User: Which surface of the target does the binder cover? The target is a [ribosomal protein bS18]-alanine N-acetyltransferase from Bacillota, and the binder is a 77-residue minibinder.

Target: MIREMQDRDLEAVLAIEAQAFSSHWTHQQMVYELHENTFAYLYVYEEDGIVLGYIDYWITFDTCQLASIAVSKEARRRGIAKVLMDEMIKAAEAKYCSVISLEVRMSNEPAKSLYQRYGFVEASIRKNYYSDNHEDAILMVKGLGGEW

Starting binder: MSEIEKELEKFKRDLEAFLNSEDPEKSMSELTEEFFKLNKKLIEEGAFPEAKELQKAAEKSIEKAKEKWPELFEKKR

Folding the sequences together gives this model.
Amino acid sequence: MIREMQDRDLEAVLAIEAQAFSSHWTHQQMVYELHENTFAYLYVYEEDGIVLGYIDYWITFDTCQLASIAVSKEARRRGIAKVLMDEMIKAAEAKYCSVISLEVRMSNEPAKSLYQRYGFVEASIRKNYYSDNHEDAILMVKGLGGEW
Amino acid sequence: MSEIEKELEKFKRDLEAFLNSEDPEKSMSELTEEFFKLNKKLIEEGAFPEAKELQKAAEKSIEKAKEKWPELFEKKR
């Protein structure tokens, strides 16, 4: 089941994020996203009281940006990422966004393939974007409502 | 002035330029990309007061833009 993220979810969400990313957000940064970032929307996917995945996306002006998405290792390949992505796309359409954007590591072929299946295309390259290894980022975009 | 303070002041100048733009659709797209980059950087560096200031400036600019160009925030035909 997908539902809005709450304070009680933060421990599980941070555990999933630490599994998924080498450079991951702290508790303080997640608290900021949940309570202080007025442009952020945070959802969890839960089964039987267990958080299995989350999504964090931002909407401002006429654009949505995917800030973070992850699914726990034990729950991968069960369609959970699709449910989370669909929620973001539905919310962006409901707010009349013209585009959804995201940044992904140049080397992350599985994520790029996933985003391409959702209609995202590569738009530009951001040199030395990631601070841990100076890897380039690819900016990917998906048009909504035919505005490109 | 710190690096973050310089970037925030630049963004505020770019907001004013957007509100006076002759091509608001293109200017809004460029401004939004700048916003997301800066917002992510500020959160990642733990610069939360600056991130809140950025958000407030953007909110004020959105309100003005909606009054001036309501069609930018509506579904196209």
């Amino acid at each position: 089941m997908i539902r809005e993220m709450q304070d009680r979810d933060l421990e599980a969400v941070l555990a999933i994020e630490a599994q998924a990313f080498s450079s991951h957000w702290t508790h303080q940064q997640m608290v900021y996203e949940l309570h202080e970032n007025t442009f952020a929307y945070l959802y969890v996917y839960e089964e039987d009281g267990i958080v299995l995945g989350y999504i964090d996306y931002w909407i401002t002006f006429d654009t949505c940006q995917l800030a973070s998405i992850a699914v726990s290792k034990e729950a991968r390949r069960r369609g959970i990422a699709k449910v989370l992505m669909d929620e973001m796309i539905k919310a962006a359409e409901a707010k009349y966004c013209s585009v959804i954007s995201l940044e992904v590591r140049m080397s992350n072929e599985p994520a790029k393939s996933l985003y391409q299946r959702y209609g995202f295309v590569e738009a530009s390259i951001r040199k030395n974007y990631y601070s841990d290894n100076h890897e380039d980022a690819i900016l990917m975009v998906k048009g909504l409502g035919g505005e490109w | 002035m710190s690096e973050i303070e310089k970037e925030l002041e630049k963004f505020k100048r770019d907001l004013e330029a957007f509100l006076n733009s002759e091509d608001p659709e293109k200017s809004m797209s460029e401004l939004t990309e700048e916003f997301f980059k800066l917002n992510k950087k500020l959160i990642e560096e733990g610069a939360f007061p600056e991130a809140k200031e950025l958000q407030k400036a953007a909110e004020k600019s959105i309100e003005k833009a909606k009054e001036k160009w309501p069609e930018l925030f509506e579904k196209k035909r």

Reply: It covers a target helix bearing Q29 and Y32, strands bearing W58 and T60, and loops bearing F39 and F61, mainly with its own second and third helices. Every structure and outcome here is a prediction, with no binding measurements behind it. Each step is compared with the baseline, the best design so far.

User: The first step swaps binder residues E44->G/A58->S/F73->L. E44 makes a backbone hydrogen bond to target Q29, A58 grazes target F39 and F61, and F73 rests on F61. What happens?

Reply: The swaps are predicted to be harmless, leaving the baseline unchanged. Those contacts survive, and L73 adds target D62. A backbone bond needs no particular side chain, which may explain why glycine serves.

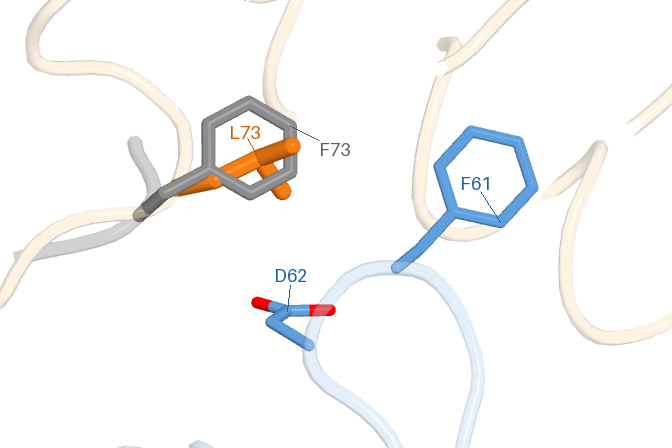
F73->L beside target F61 and D62, with the old side chain gray, the new one orange and target residues blue. Dashes in these pictures mark polar contacts in a single prediction; a bond that most other predictions lack is treated as absent in the text.

User: And F36->L/I62->H? F36 lies against target W58, T60, T63 and Q65, and I62 against F39 and F61.

Reply: This underperforms in silico. L36 loses both threonines and H62 loses target F39. Leucine probably fills less of the space than the ring does, though either swap could be responsible.

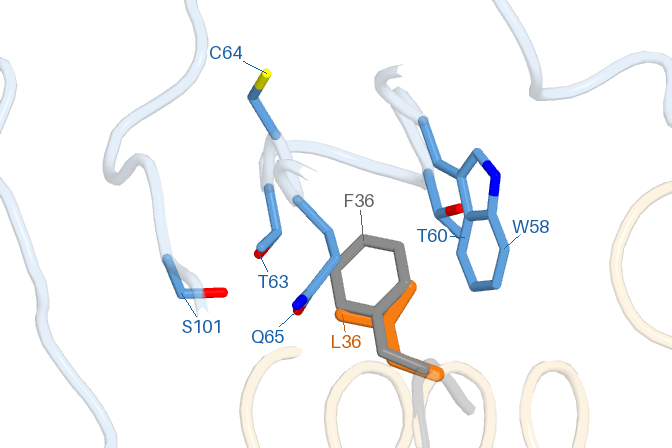
F36->L with target W58, T60, T63 and Q65.

User: What about I43->R/E59->K? I43 touches target W25, Q29 and Y32, while E59 hydrogen-bonds to T38 and touches F39.

Reply: It is predicted to be very damaging. R43 gains a salt bridge to target E33, but K59 loses the T38 bond. Losing that acceptor, or crowding a charge among aromatic rings, may outweigh the gain.

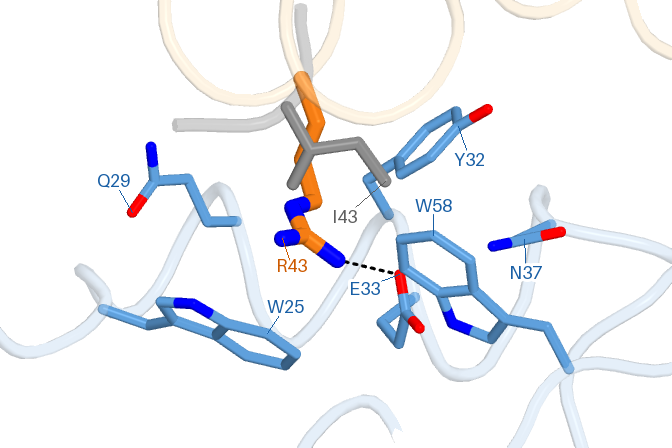
I43->R among target W25, Q29, Y32, E33 and W58.

User: Next is E33->L/K75->R. Binder E33 forms a salt bridge with target R126, and K75 leans on target Y96.

Reply: The pair is predicted to be tolerated, and the baseline stays. L33 gives up the bridge, while R75 adds a hydrogen bond to the target's C97 backbone. The changes may offset each other, or both matter little.

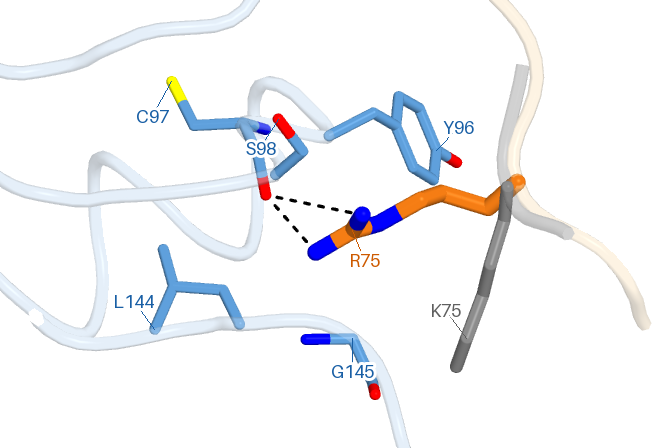
K75->R near target Y96 and C97.

User: How about F36->V/K40->Y/F48->G? Binder F36 and K40 flank target W58, and F48 covers Q28, Q29 and Y32.

Reply: That is predicted to be harmful. Y40 reaches target W25 and A67 and bonds to Q65, but V36 loses the threonines and G48 makes no lasting contact. Removing both phenyl rings likely costs more than tyrosine adds.

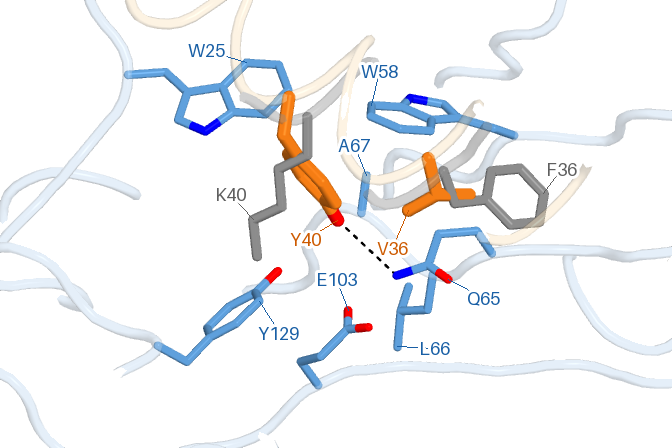
K40->Y/F36->V with target W25, W58, Q65 and A67.

User: And F18->M/N39->P? F18 brushes target F61, and N39 sits against target W58.

Reply: It underperforms badly in silico, and no reliable bound arrangement emerges. Proline lacks the backbone NH a helix needs, so it plausibly distorts the binder's second helix, although M18 may contribute.

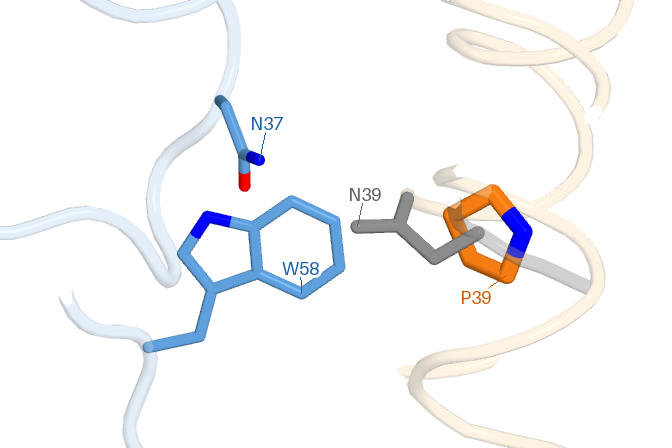
N39->P beside target N37 and W58.

User: What of S29->K/K37->L/S61->G? Neither serine has a lasting target contact, and K37 lies against target R126.

Reply: This outperforms the baseline in silico and replaces it. L37 touches target R126 and Y129, while K29 and G61 make no consistent contact. Removing a positive charge beside arginine is a likely reason, though no swap is isolated.

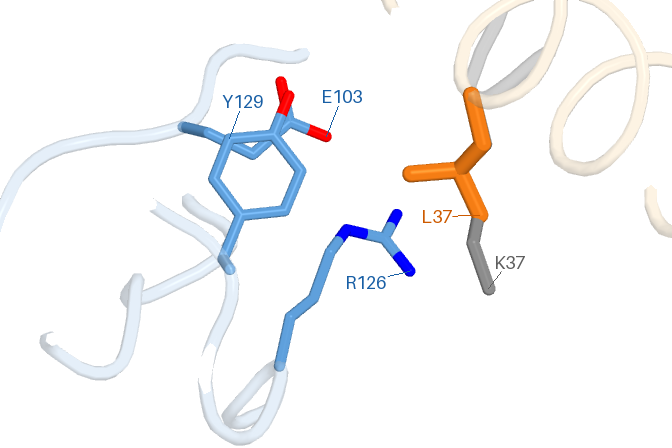
K37->L near target R126 and Y129.

User: Then L31->F/E59->D? L31 touches target F61, and E59 bonds to target T38.

Reply: The step is predicted to be damaging. F31 loses F61, and D59 only skims target T38 and F39. Aspartate may be too short, or phenylalanine too bulky.

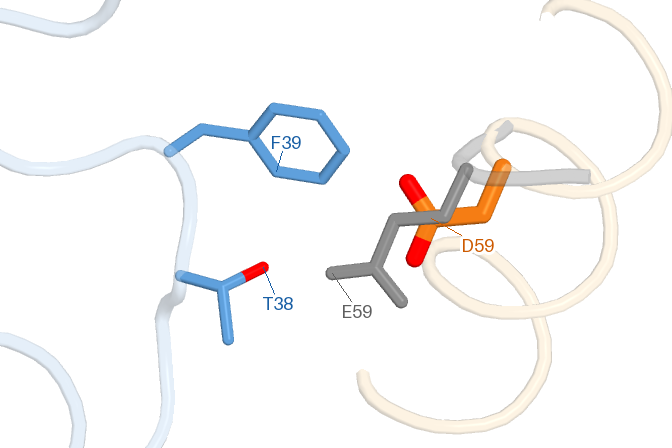
E59->D beside target T38 and F39.

User: And E44->N/L72->I? E44 has its backbone bond to target Q29, and L72 grazes target D62.

Reply: These are predicted to be harmless but are not kept. N44 adds a hydrogen bond to target W25 and I72 loses its faint contact, neither apparently counting for much.

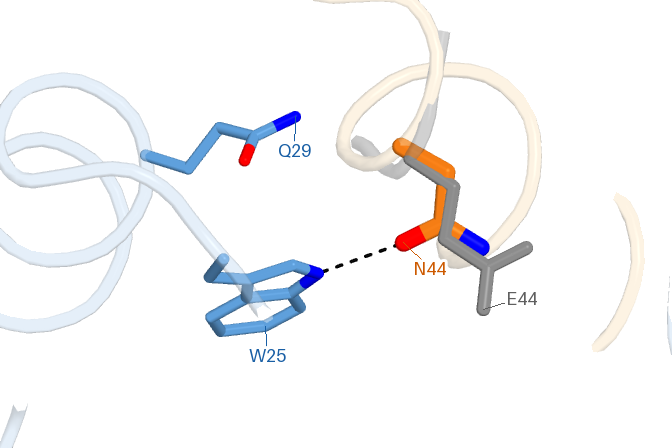
E44->N with target W25 and Q29.

User: What about N39->I/I43->V? N39 meets target W58, and I43 meets W25, Q29 and Y32.

Reply: They are predicted to be severely harmful. Both positions keep their partners, though binder Q55 loses its bonds to target T38. The contacts hardly explain so large a drop; a branched side chain at 39 may fit poorly.

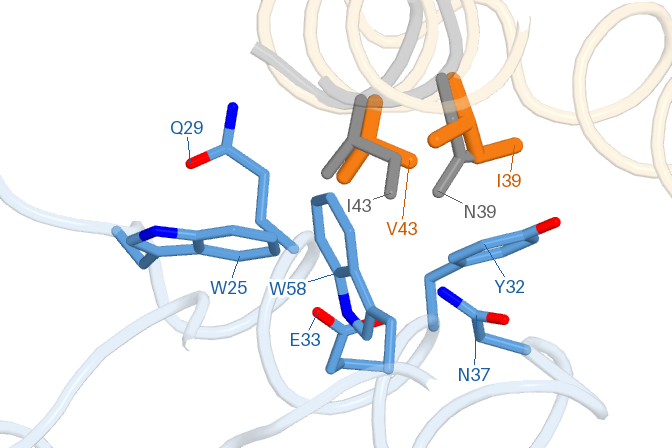
I43->V/N39->I with target W25, Q29, Y32 and W58.

User: And N39->Q/Q55->E? N39 touches target W58, while Q55 hydrogen-bonds to Y32, T38 and the E36 backbone.

Reply: This is predicted to be tolerated, with no change of baseline. Q39 retains target W58 and bonds to N37, while E55 keeps its bond to Y32 but loses the others. Position 39 seems to accept another polar amide.

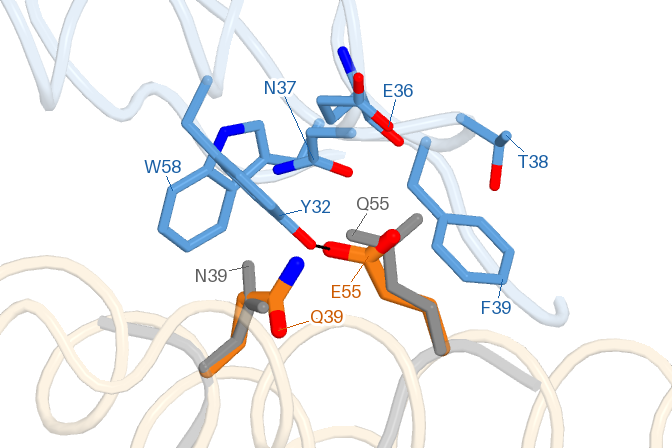
Q55->E/N39->Q with target Y32, N37, T38 and W58.

User: Next comes E44->S/I62->E. E44 bonds through its backbone to target Q29, and I62 touches target F39 and F61.

Reply: The pair is predicted to be advantageous and becomes the baseline. S44 bonds to target W25, E62 bonds to the F61 backbone, and binder K40 gains a salt bridge to target E103. Since N44 makes similar gains without benefit, E62 may matter more, but that is unproven.

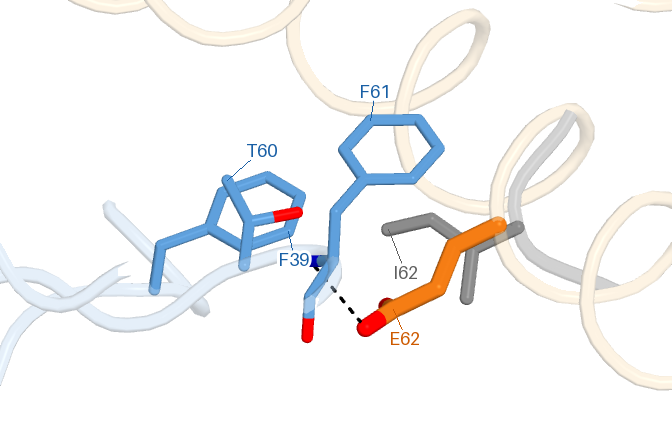
I62->E near target F39, T60 and F61.

User: How about S44->P/Q55->H? S44 bonds to target W25 and Q29, and Q55 to Y32 and the T38 backbone.

Reply: It underperforms by a wide margin in silico. The bonds to target W25 and T38 disappear. Other variants lose these without harm, so proline straining the second helix is a likelier cause, though histidine is not excluded.

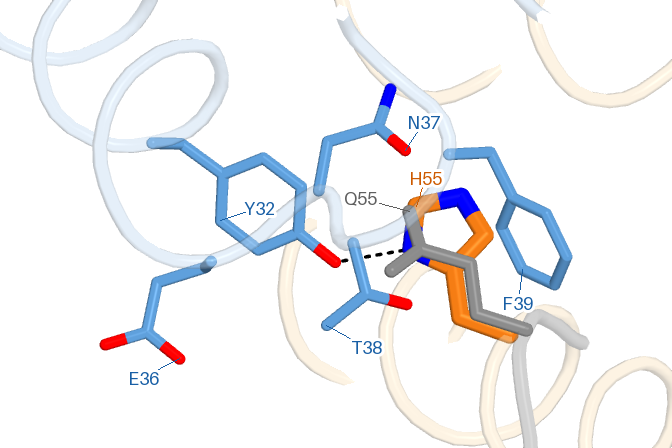
Q55->H with target Y32, N37, T38 and F39.

User: And Q55->K/A58->G? Both old residues touch target F39, and Q55 also bonds to Y32 and T38.

Reply: The swaps are predicted to be harmless, and the baseline holds. K55 bonds to the target's E36 backbone instead, and G58 only brushes F61. Glutamine's particular bonds look dispensable.

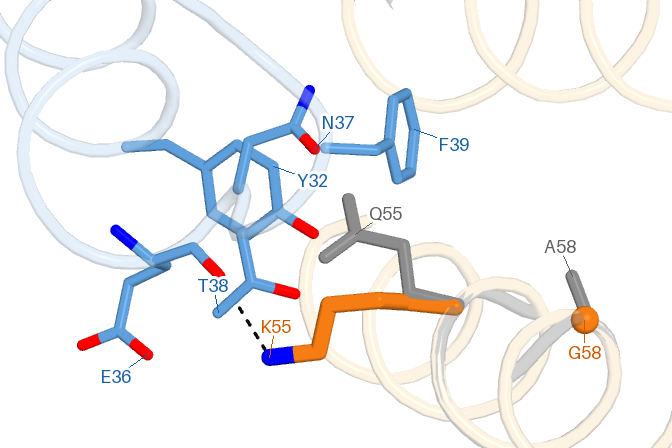
Q55->K/A58->G with target E36, T38 and F39.

User: What of I43->N/Q55->L? I43 lies against target W25 and Y32, and Q55 bonds to Y32 and T38.

Reply: That is predicted to be harmful. N43 loses both rings, while L55 touches target N37 and F39 without hydrogen bonding. As position 55 accepts varied side chains, the lost nonpolar contact at 43 is the stronger suspect.

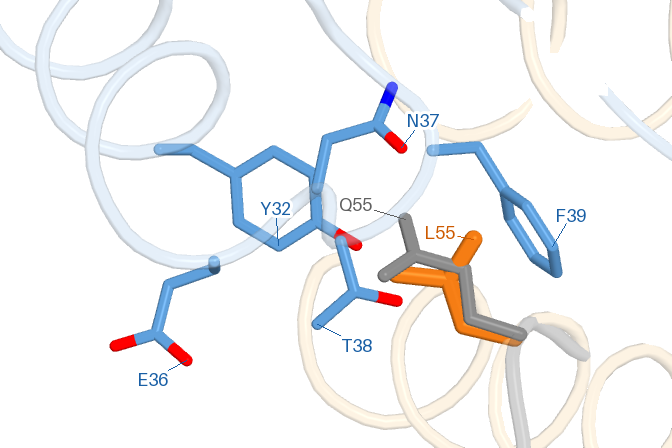
Q55->L with target Y32, N37, T38 and F39.

User: And Q55->V/A58->V? Q55 has those same bonds, and A58 touches target F39.

Reply: This is predicted to be helpful and is carried forward as the baseline. V55 touches target F39, and V58 reaches F39, T60 and F61. Fuller nonpolar cover of this patch probably outweighs the lost bonds, though the credit cannot be divided.

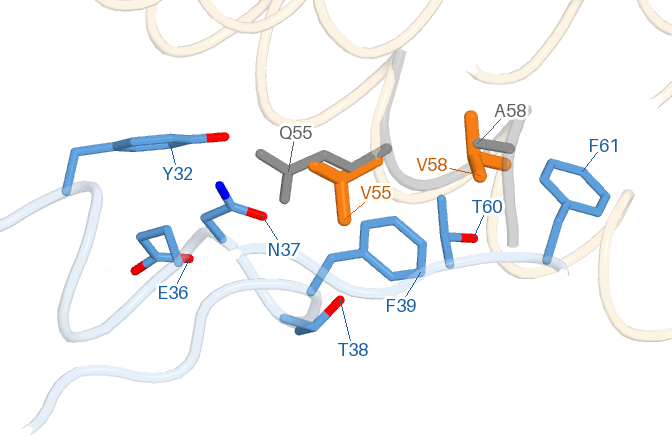
Q55->V/A58->V with target F39, T60 and F61.

User: Then N39->V/K52->L? N39 touches target W58, and K52 forms a salt bridge with target E36.

Reply: It is predicted to be highly damaging. V39 still meets target W58, but L52 loses the bridge. That bridge also vanishes in the tolerated N39->Q/Q55->E step, so suspicion falls on branching next to the backbone at 39, as with isoleucine.

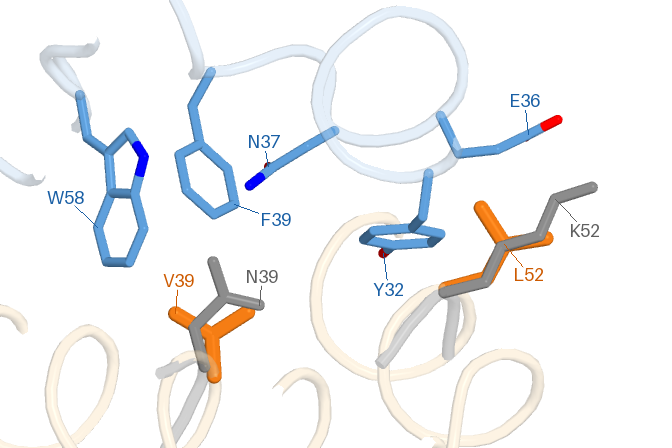
K52->L/N39->V with target Y32, E36 and W58.

User: What about E45->V/E62->D/E74->D? E45 grazes target Q29, E62 bonds to the F61 backbone, and E74 skims Y96.

Reply: The set underperforms in silico. D62 keeps its bond and D74 its faint contact, while V45 loses touch and binder T32 leaves target F61. These small shifts offer no clear explanation.

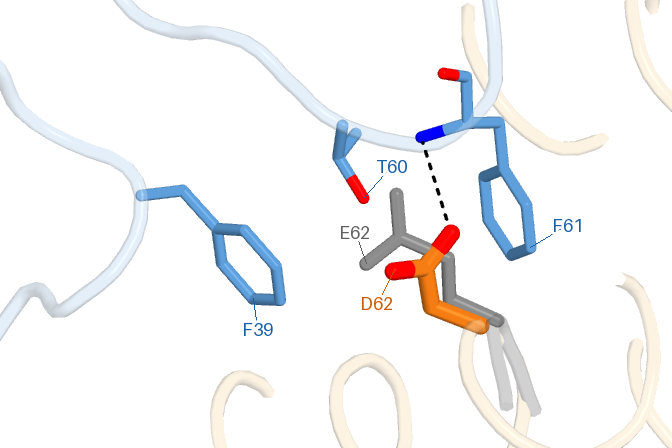
E62->D near target F39, T60 and F61.

User: And F36->M/A51->R? F36 contacts target W58, T60, T63 and Q65, and A51 nestles against Y32.

Reply: This is predicted to be harmful. M36 retains only target Q65, and R51 trades Y32 for a salt bridge with target E33. A flexible chain likely substitutes poorly for the ring, and arginine may be too large.

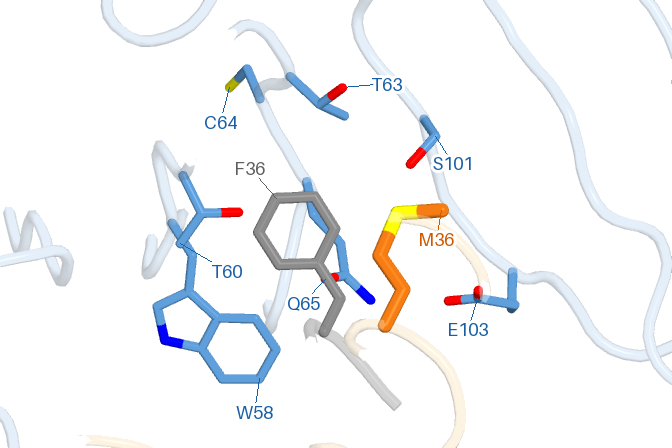
F36->M with target W58, T60, T63 and Q65.

User: Which design comes out best overall?

Reply: The one carrying S29->K/K37->L/E44->S/Q55->V/A58->V/S61->G/I62->E. It far outperforms the start in silico, with a confidently predicted interface in which K29 also forms a salt bridge with target D62.

Final binder: MSEIEKELEKFKRDLEAFLNSEDPEKSMKELTEEFFLLNKKLISEGAFPEAKELVKAVEKGEEKAKEKWPELFEKKR

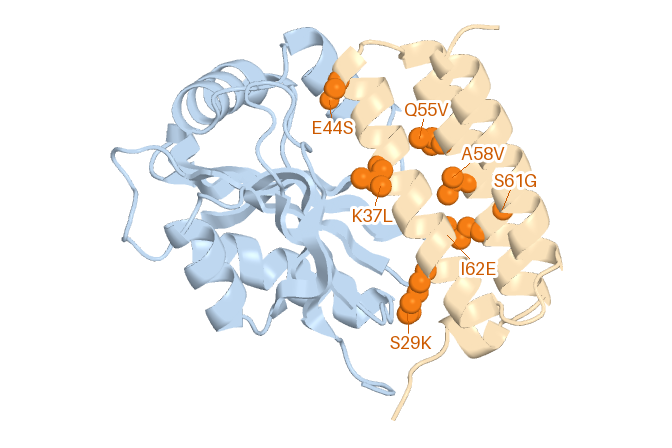
The final complex, with the target pale blue, the binder pale orange and side chains that differ from the start as orange spheres.

User: So what does this target want from a binder?

Reply: The predictions favor nonpolar cover of its aromatic patches: binder F36 against target W58, T60 and T63; I43, F48 and a small A51 around target Y32; and L31, V55 and V58 along target F39 and F61. They also favor an amide at binder position 39, glutamates at 59 and 62 to bond with target T38 and the F61 backbone, and an uncharged residue at 37 beside target R126.

They disfavor proline in the second helix, valine or isoleucine at 39, smaller or more flexible replacements for F36, and polar residues at 43. Because the swaps come in groups, each single-position preference remains an inference.